# Substitutions in a nanobody designed against acetyl-coenzyme A synthetase

The target is acetyl-coenzyme A synthetase from *Stegodyphus dumicola*, possibly a single domain of it.

Target sequence: MQHPAVHEVAVVGAPDPLRGAKVKAYVVLQDGWEATETLVRELQQHAKRLTAPYKYPREIEFVHTLPKTFSGKVKRDILRKHAENGEGSWE

Starting nanobody, numbered sequentially along the chain: QVQLVESGGGLVQAGGSLRLSCAASGSSISFYAMGWYRQAPGKERELVAAISSTGSRTYYADSVKGRFTISRDNAKNTVYLQMNSLKPEDTAVYYCAAKETFGPKIYWGQGTQVTVSS

Structure prediction before any mutation:
């Protein structure tokens, strides 16, 4: 966890019309933080300072929870399918 | 958690337009995919339109494509359904719904009546 607002984060590749792929982050916020466009920009700038410029998340989606196995591991296949299709977000 | 209140329903003549609003409180809609459902008397509730939490994807039922537009304003914590070229068959109670991206829960508003007269 690299930012005080972030409780958990999971990062996957997502389709991008312009680049073929982009980095997408799913972020669970710490209590007391609000899901705002300003915070998206702050998190992106924070990530840019910590990684190569092309590796920072170009898309951030705030979620209350991440999908996990019974043992507590993040189910990244669910995240990748959501990021690839987008359609699962309303079901 | 999230509470949803619909408004903007009413009586309108066929061919007319109506804009529904769904004001959310208790949580930011940034965490939710949002949808509009409708239920006509004697029928099952059906999904009319949906919009992803980021706004990047939308869905429309075939019966409303080209006539209805869903949109969201996360800063105002509000979702809209613009309904144009209304038909008597669009008469129903319209419900706003919020779905957590990775959760099973759907949160519902109490509904707003839309009546389209011929």
């Amino acid at each position: 966890m690299q930012h005080p607002a972030v409780h958990e984060v999971a990062v996957v590749g997502a389709p991008d019309p312009l680049r073929g792929a982009k980095v997408k982050a799913y972020v669970v916020l710490q209590d007391g933080w609000e899901a705002t466009e300003t915070l998206v920009r702050e998190l992106q700038q924070h990530a840019k300072r910590l990684t190569a410029p092309y590796k920072y998340p170009r898309e951030i989606e705030f979620v209350h929870t991440l999908p996990k196995t019974f043992s507590g591991k993040v189910k990244r296949d669910i995240l990748r399918k959501h990021a690839e299709n987008g359609e699962g977000s309303w079901e | 958690q999230v509470q949803l209140v619909e408004s903007g329903g009413g009586l309108v003549q066929a061919g007319g337009s109506l804009r529904l609003s769904c004001a959310a409180s208790g949580s930011s809609i940034s965490f939710y995919a949002m949808g509009w459902y409708r239920q006509a008397p004697g029928k099952e509730r059906e999904l009319v339109a949906a919009i992803s939490s980021t706004g990047s994807r939308t869905y429309y039922a075939d019966s409303v494509k080209g006539r209805f537009t869903i949109s969201r304003d996360n800063a105002k914590n509000t979702v809209y359904l613009q309904m144009n070229s209304l038909k008597p068959e669009d008469t129903a109670v319209y419900y706003c719904a919020a779905k957590e991206t990775f959760g099973p829960k759907i949160y519902w508003g109490q509904g707003t009546q839309v009546t389209v007269s011929s």

All structures and outcomes here come from computational prediction of the binding interface, not from measurement.

## 1. S53H

S53H, in CDR2, underperformed the starting design in silico. The serine had hydrogen-bonded to E61 on a target strand, and the histidine variant could not be placed reliably. A ring may be too bulky here, though without a pose that is only an inference.

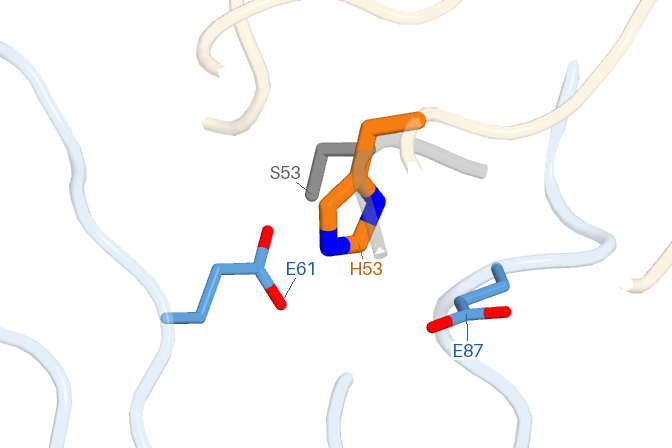
S53H near target E61 and E87, with the old side chain gray, the new one orange and target residues blue. Only one of the repeated predictions is pictured each time, with dashes for its possible hydrogen bonds; some don't hold up in repeat predictions, and the text doesn't count them.

## 2. S30I

With S30I in CDR1, predicted affinity was higher, and this design became the incumbent. Isoleucine traded a hydrogen bond to the backbone of target A35 for packing against target A35, T36 and F62, a patch that appears to suit a larger nonpolar side chain. Elsewhere, binder T54 and S56 gained hydrogen bonds to target E59, while binder Y32 came off target H64.

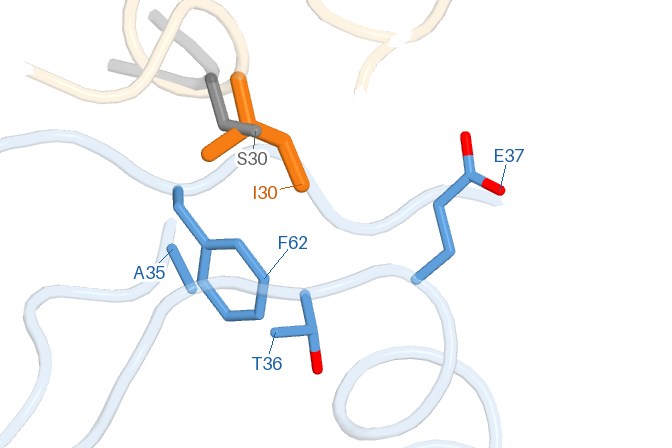
S30I beside target A35, T36, E37 and F62.

## 3. A33D and S53I

Combining A33D in CDR1 with S53I in CDR2 was far inferior by the score, and no trustworthy pose emerged. Binder A33 had rested against target E87 in the incumbent, so aspartate could have been repelled. Isoleucine also lacks the hydroxyl that binder S53 offered target E61. Either substitution could be responsible.

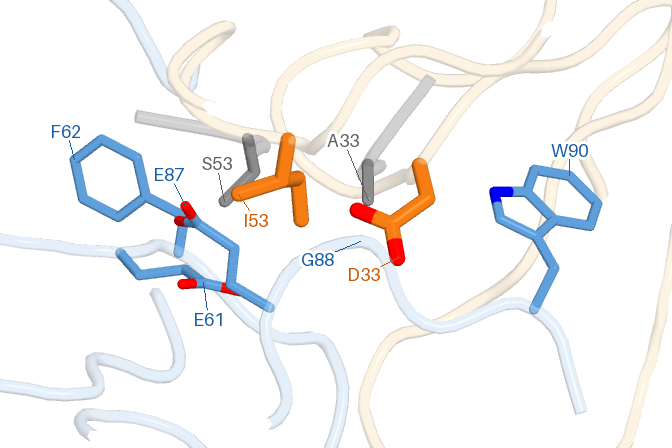
A33D and S53I with target E61, F62, E87, G88 and W90.

## 4. M34K and R57H

M34K in CDR1 and R57H in CDR2 together lowered predicted affinity. Binder position 34 only grazed target W90 with either side chain. The arginine had hydrogen-bonded to the backbone of target E84, whereas the shorter histidine lay against target N85 and G86. Binder I30 also lost target T36, and binder S56 its bond to target E59. Reduced reach may have mattered, but residue 34 usually points into a nanobody's core, where lysine would be costly too.

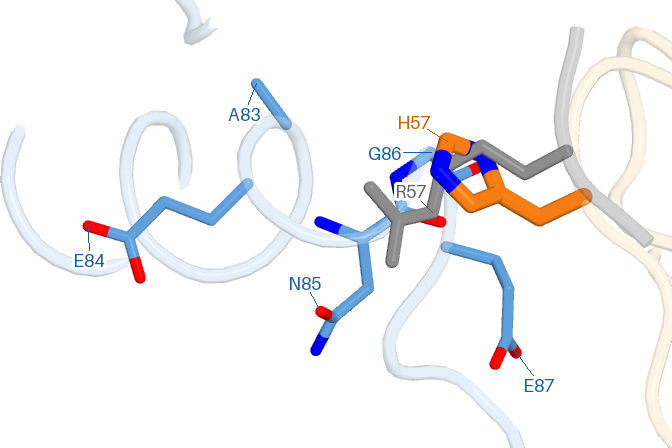
R57H alongside target residues A83 through E87.

## 5. I30M and F31L

The CDR1 pair I30M and F31L outperformed the incumbent in silico and replaced it. Methionine kept isoleucine's contacts and extended to target E37, plausibly through its longer, flexible chain. Leucine held target F62, V63 and H64 but gave up A35. Binder S28 gained a hydrogen bond to the target A35 backbone and binder Y32 one to target H64, while the CDR2 bonds to target E59 disappeared. The gain cannot be assigned to either substitution alone.

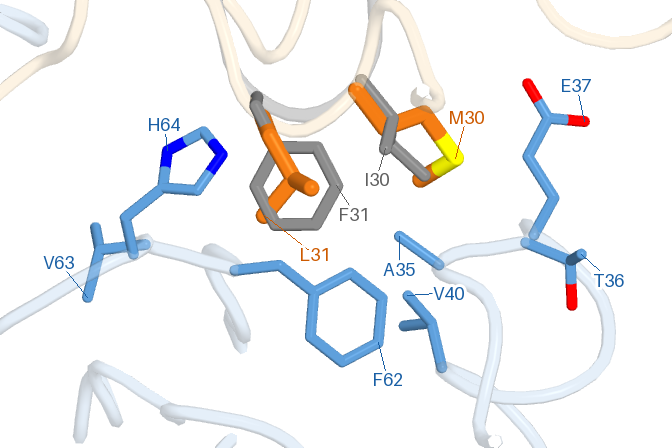
I30M and F31L with target A35, T36, E37, V40, F62, V63 and H64.

## 6. M30S and S56D

Predicted affinity was much lower with M30S in CDR1 and S56D in CDR2. Methionine's broad packing shrank to a faint touch on target A35 and F62. Binder S56, which had hydrogen-bonded to target E87, became a negative charge close to target E59. Lost packing and charge repulsion probably both contributed.

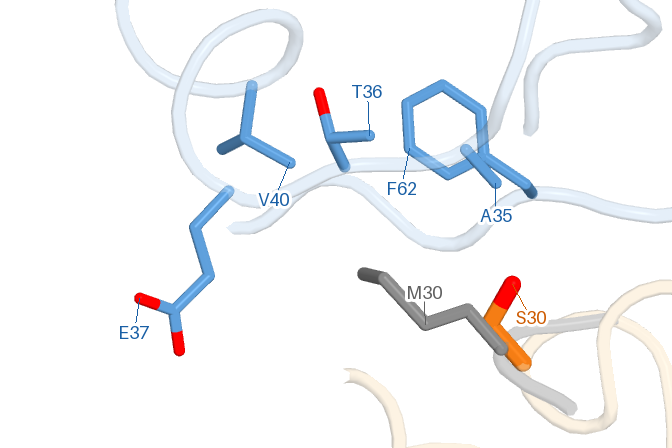
M30S near target A35, T36, E37, V40 and F62.

## 7. I51V, S53Q and F102E

I51V and S53Q in CDR2, with F102E in CDR3, underperformed badly in silico and left the pose unresolved. Binder I51 had hardly any target contact, and binder S53 had bonded to target E61. Binder F102 had filled a largely hydrophobic pocket formed by target Y26, V63, P67 and the helical residues I78, L79 and H82. Burying a carboxylate there would be expensive, making F102E a strong suspect, although it was not isolated.

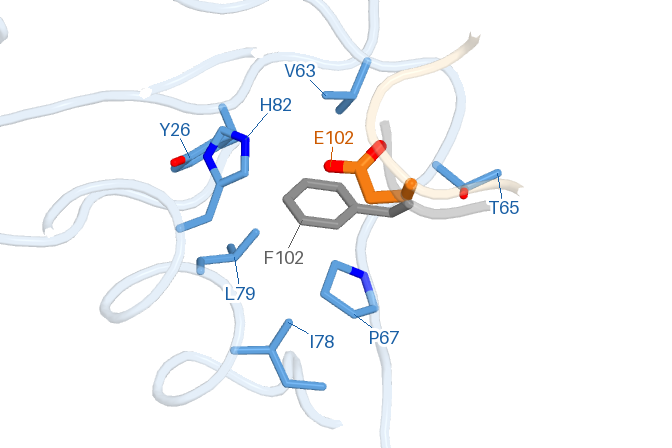
F102E among target Y26, V63, T65, P67, I78, L79 and H82.

## 8. M30S and R57S

Pairing M30S in CDR1 with R57S in CDR2 proved far inferior by the score. Serine 30 bonded to the target A35 backbone but lost methionine's packing, and binder N74 lost its hydrogen bond to target E37. Binder R57 had lain against target N85 and G86 and bonded to the N85 backbone, whereas serine merely brushed target E87. Both replacements seem too short to maintain the interface.

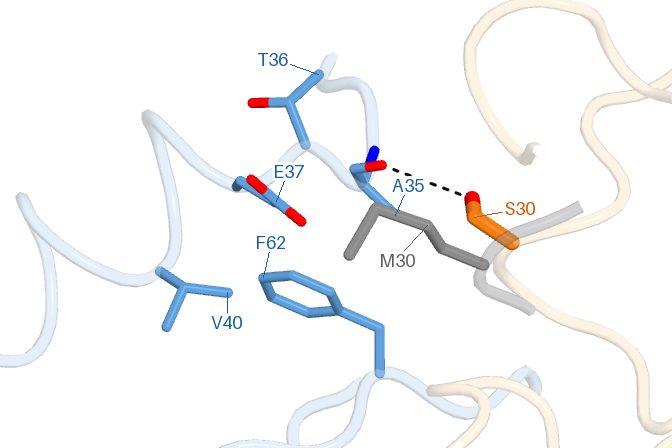
M30S with target A35, T36, E37, V40 and F62.

## 9. S53H and F102L

S53H in CDR2 plus F102L in CDR3 gave a much lower predicted affinity. Histidine retained the hydrogen bond to target E61 in this model, though binder T54 stopped packing there. Leucine reached target P67, L79 and H82 but lost Y26, V63 and I78, suggesting an underfilled pocket. Since S53H had already hurt alone in step 1, leucine cannot take all the blame.

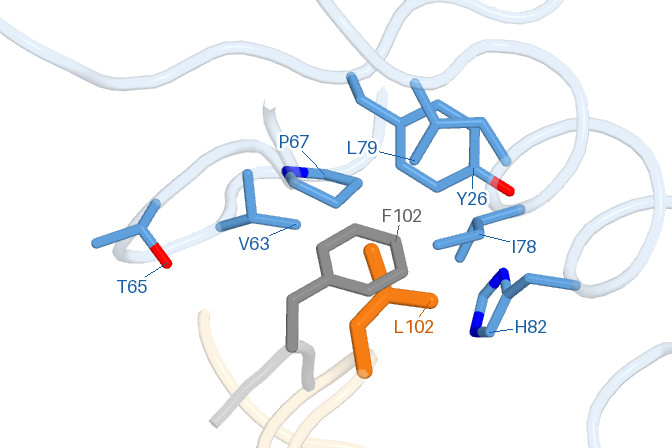
F102L among target Y26, V63, T65, P67, I78, L79 and H82.

## 10. Y32L, E100T and T101W

Y32L in CDR1, together with E100T and T101W in CDR3, underperformed by a wide margin in silico. No dependable pose was found. Binder Y32 and E100 had both contacted target H64, the tyrosine with a hydrogen bond that leucine cannot make. Binder T101 had bonded to target E61 while fitting against V63 and H82, where tryptophan may be too large. These effects cannot be separated.

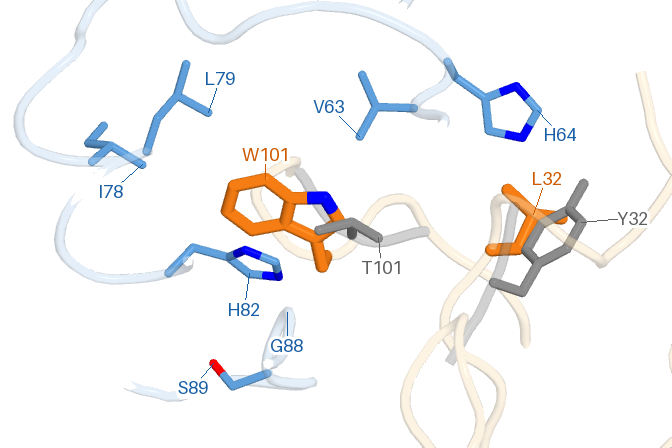
T101W and Y32L with target V63, H64, I78, L79, H82, G88 and S89.

## 11. A33P

A33P in CDR1 left predicted affinity about the same and was not kept at this step. Proline, also compact and nonpolar, leaned on target W90 as alanine had. Binder R57 gained a hydrogen bond to the target E84 backbone, while binder E100 lost contact with target H64.

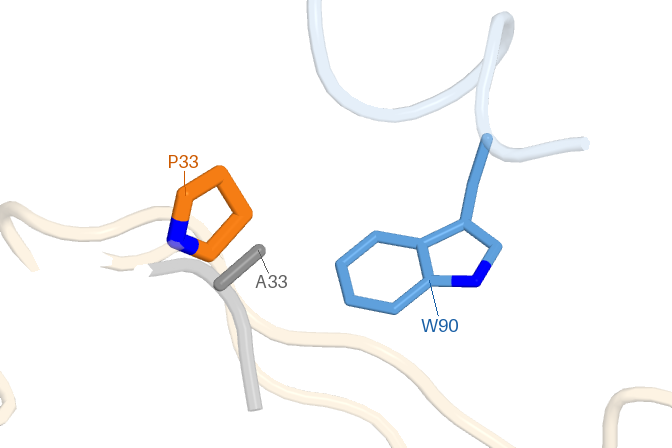
A33P next to target W90.

## 12. S28L and A50V

The design carrying S28L in CDR1 and A50V in CDR2 was inferior by the score. Leucine packed against target E34 and A35 but forfeited serine's hydrogen bond to the A35 backbone. Valine kept target W90 and added E87, while binder R57 switched its backbone bond from target N85 to E84. Extra nonpolar contact with glutamates may have been poor compensation for the serine's bond.

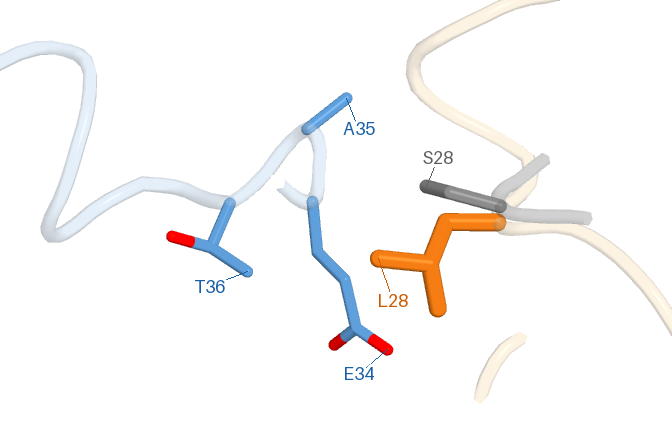
S28L beside target E34, A35 and T36.

## 13. S53W

S53W alone in CDR2 sharply lowered predicted affinity. Tryptophan still hydrogen-bonded to target E61 and added packing on target I60, E61 and E87. Binder Y59 and K99 gained contacts too, but binder L47 lost target W90, binder T54 lost target E61, and binder E100 lost target H64. As with histidine, keeping the bond was not enough, perhaps because a bulky residue disturbs the surrounding fit.

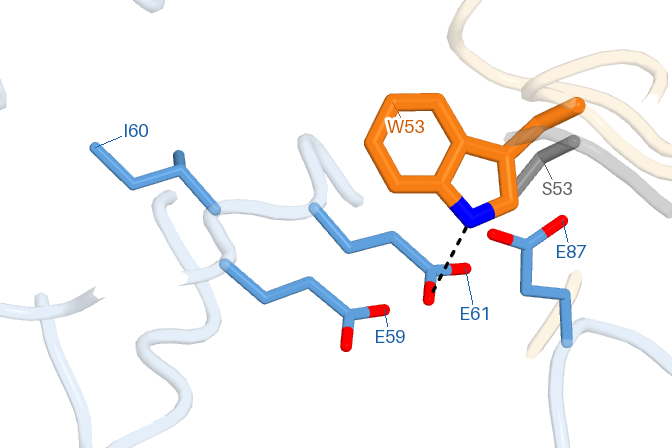
S53W with target E59, I60, E61 and E87.

## 14. S56G

S56G in CDR2 was roughly level with the incumbent by the score and was not adopted. Serine's hydrogen bond to target E87 vanished, and glycine made no lasting contact. That bond may be worth little, or a new one from binder R57 to the target E84 backbone may have offset its loss.

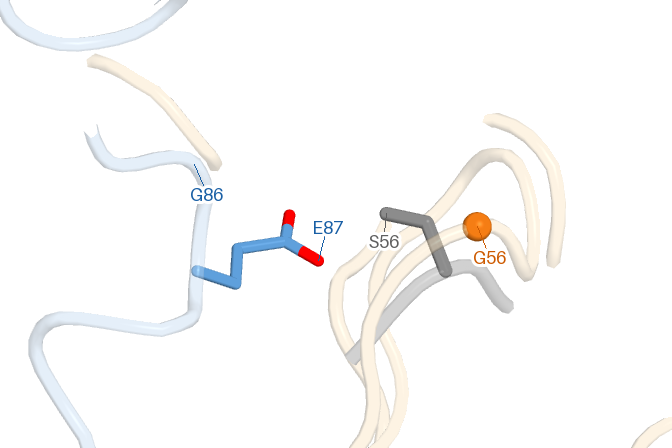
S56G near target G86 and E87.

## 15. M30N and T101L

With M30N in CDR1 and T101L in CDR3, the design greatly underperformed in silico and had no credible pose. Asparagine is shorter and more polar than the methionine that had covered target A35, T36, E37 and F62. Leucine cannot reproduce threonine's hydrogen bond to target E61. Either loss could explain the result.

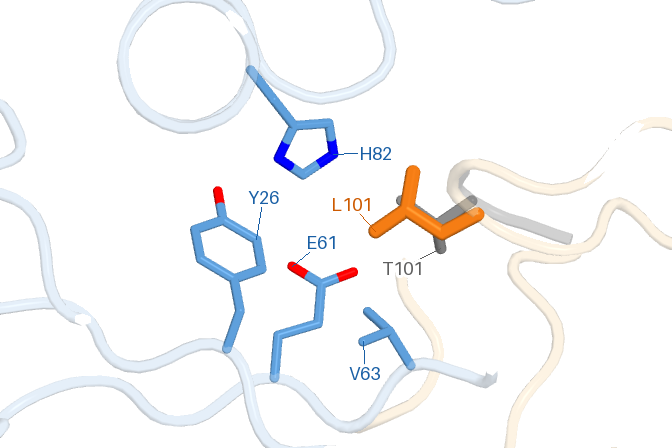
T101L with target Y26, E61, V63 and H82.

## 16. F102V

Predicted affinity fell steeply with F102V in CDR3. Of the pocket that phenylalanine had filled, valine reached only target P67, and a new contact between binder A33 and target E87 did not make up for it. This single substitution is the clearest evidence that the pocket needs size as well as hydrophobicity.

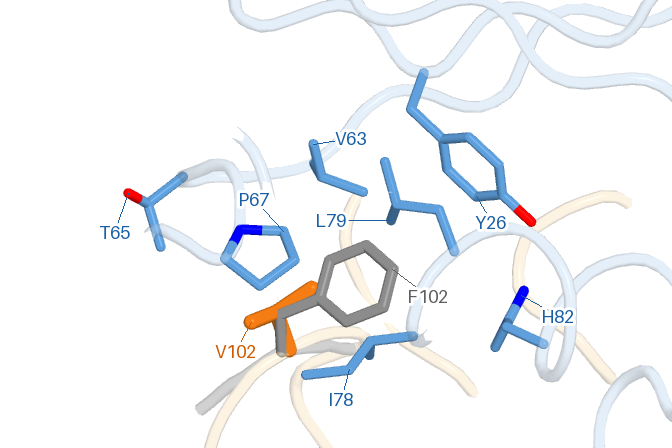
F102V among target Y26, V63, T65, P67, I78, L79 and H82.

## 17. S28H, Y32Q and T54L

S28H and Y32Q in CDR1, combined with T54L in CDR2, were far inferior by the score. The pose shifted: histidine 28 left target A35 to bond with target H64, which glutamine 32 no longer held. Leucine 54 abandoned threonine's partners, target E61 and E87, for the patch at target A35, T36 and F62. Binder M30 lost target T36 and E37, and binder S53 its bond to target E61. The original polar contacts may have helped fix the nanobody's orientation.

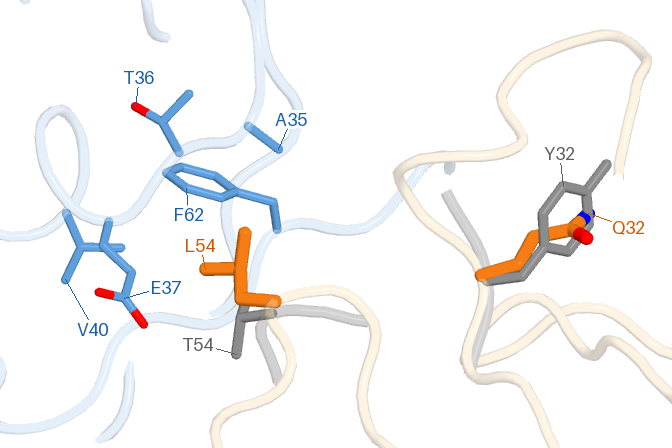
T54L and Y32Q with target A35, T36, E37, V40 and F62, the old binder superimposed on the new pose.

## 18. L31F, A33P and G35L

L31F, A33P and G35L, all in CDR1, raised predicted affinity, and this design became the incumbent. Phenylalanine regained target A35 while keeping F62, V63 and H64. Proline only skimmed target E87 and W90, and leucine, like glycine, scarcely reached target W90. Binder T54 gained a hydrogen bond to target E59 and binder Y59 packed on target W90, while binder E100 lost target H64. A33P alone had been neutral, which points toward the other substitutions or the combination. The contacts do not reveal a role for G35L.

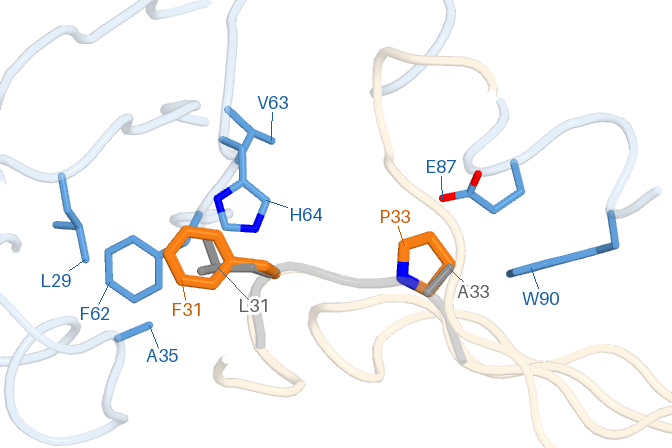
L31F and A33P with target L29, A35, F62, V63, H64, E87 and W90.

## What the predictions favor against this target

The best design came from step 18 and differed from the start by S30M, A33P and G35L. It was far superior to the start by the score, although its predicted interface was only moderately confident.

Final sequence: QVQLVESGGGLVQAGGSLRLSCAASGSSIMFYPMLWYRQAPGKERELVAAISSTGSRTYYADSVKGRFTISRDNAKNTVYLQMNSLKPEDTAVYYCAAKETFGPKIYWGQGTQVTVSS

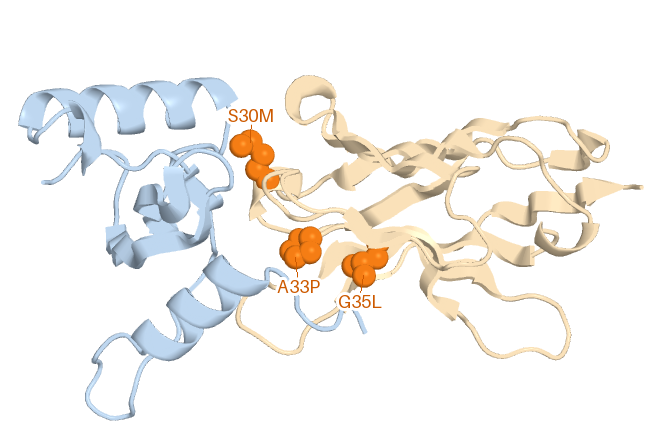
The final complex, with the target pale blue, the binder pale orange and side chains that differ from the start as orange spheres.

The predictions favor large hydrophobic side chains at two sites. Binder F102 filled the pocket of target Y26, V63, P67, I78, L79 and H82, and every replacement tried was part of a much weaker predicted design. In CDR1, methionine or isoleucine at 30 suited target A35, T36 and F62, with phenylalanine or leucine at 31 continuing across target F62, V63 and H64.

Around these sites, the models favor keeping the polar binder residues: S53 for target E61, S28 for the target A35 backbone, Y32 for target H64, T54 near target E59 and E61, T101 against target V63 and H82, and a long R57 reaching target N85. Apart from S53, these were changed only in combination, so their individual importance is less certain. Binder L47, A50 and Y59 covered target W90, while position 33 tolerated proline and position 56 glycine.

The predictions argue against bulk at binder position 53, a smaller or charged residue at 102, short polar residues at 30, and acidic side chains facing target E59 or E87.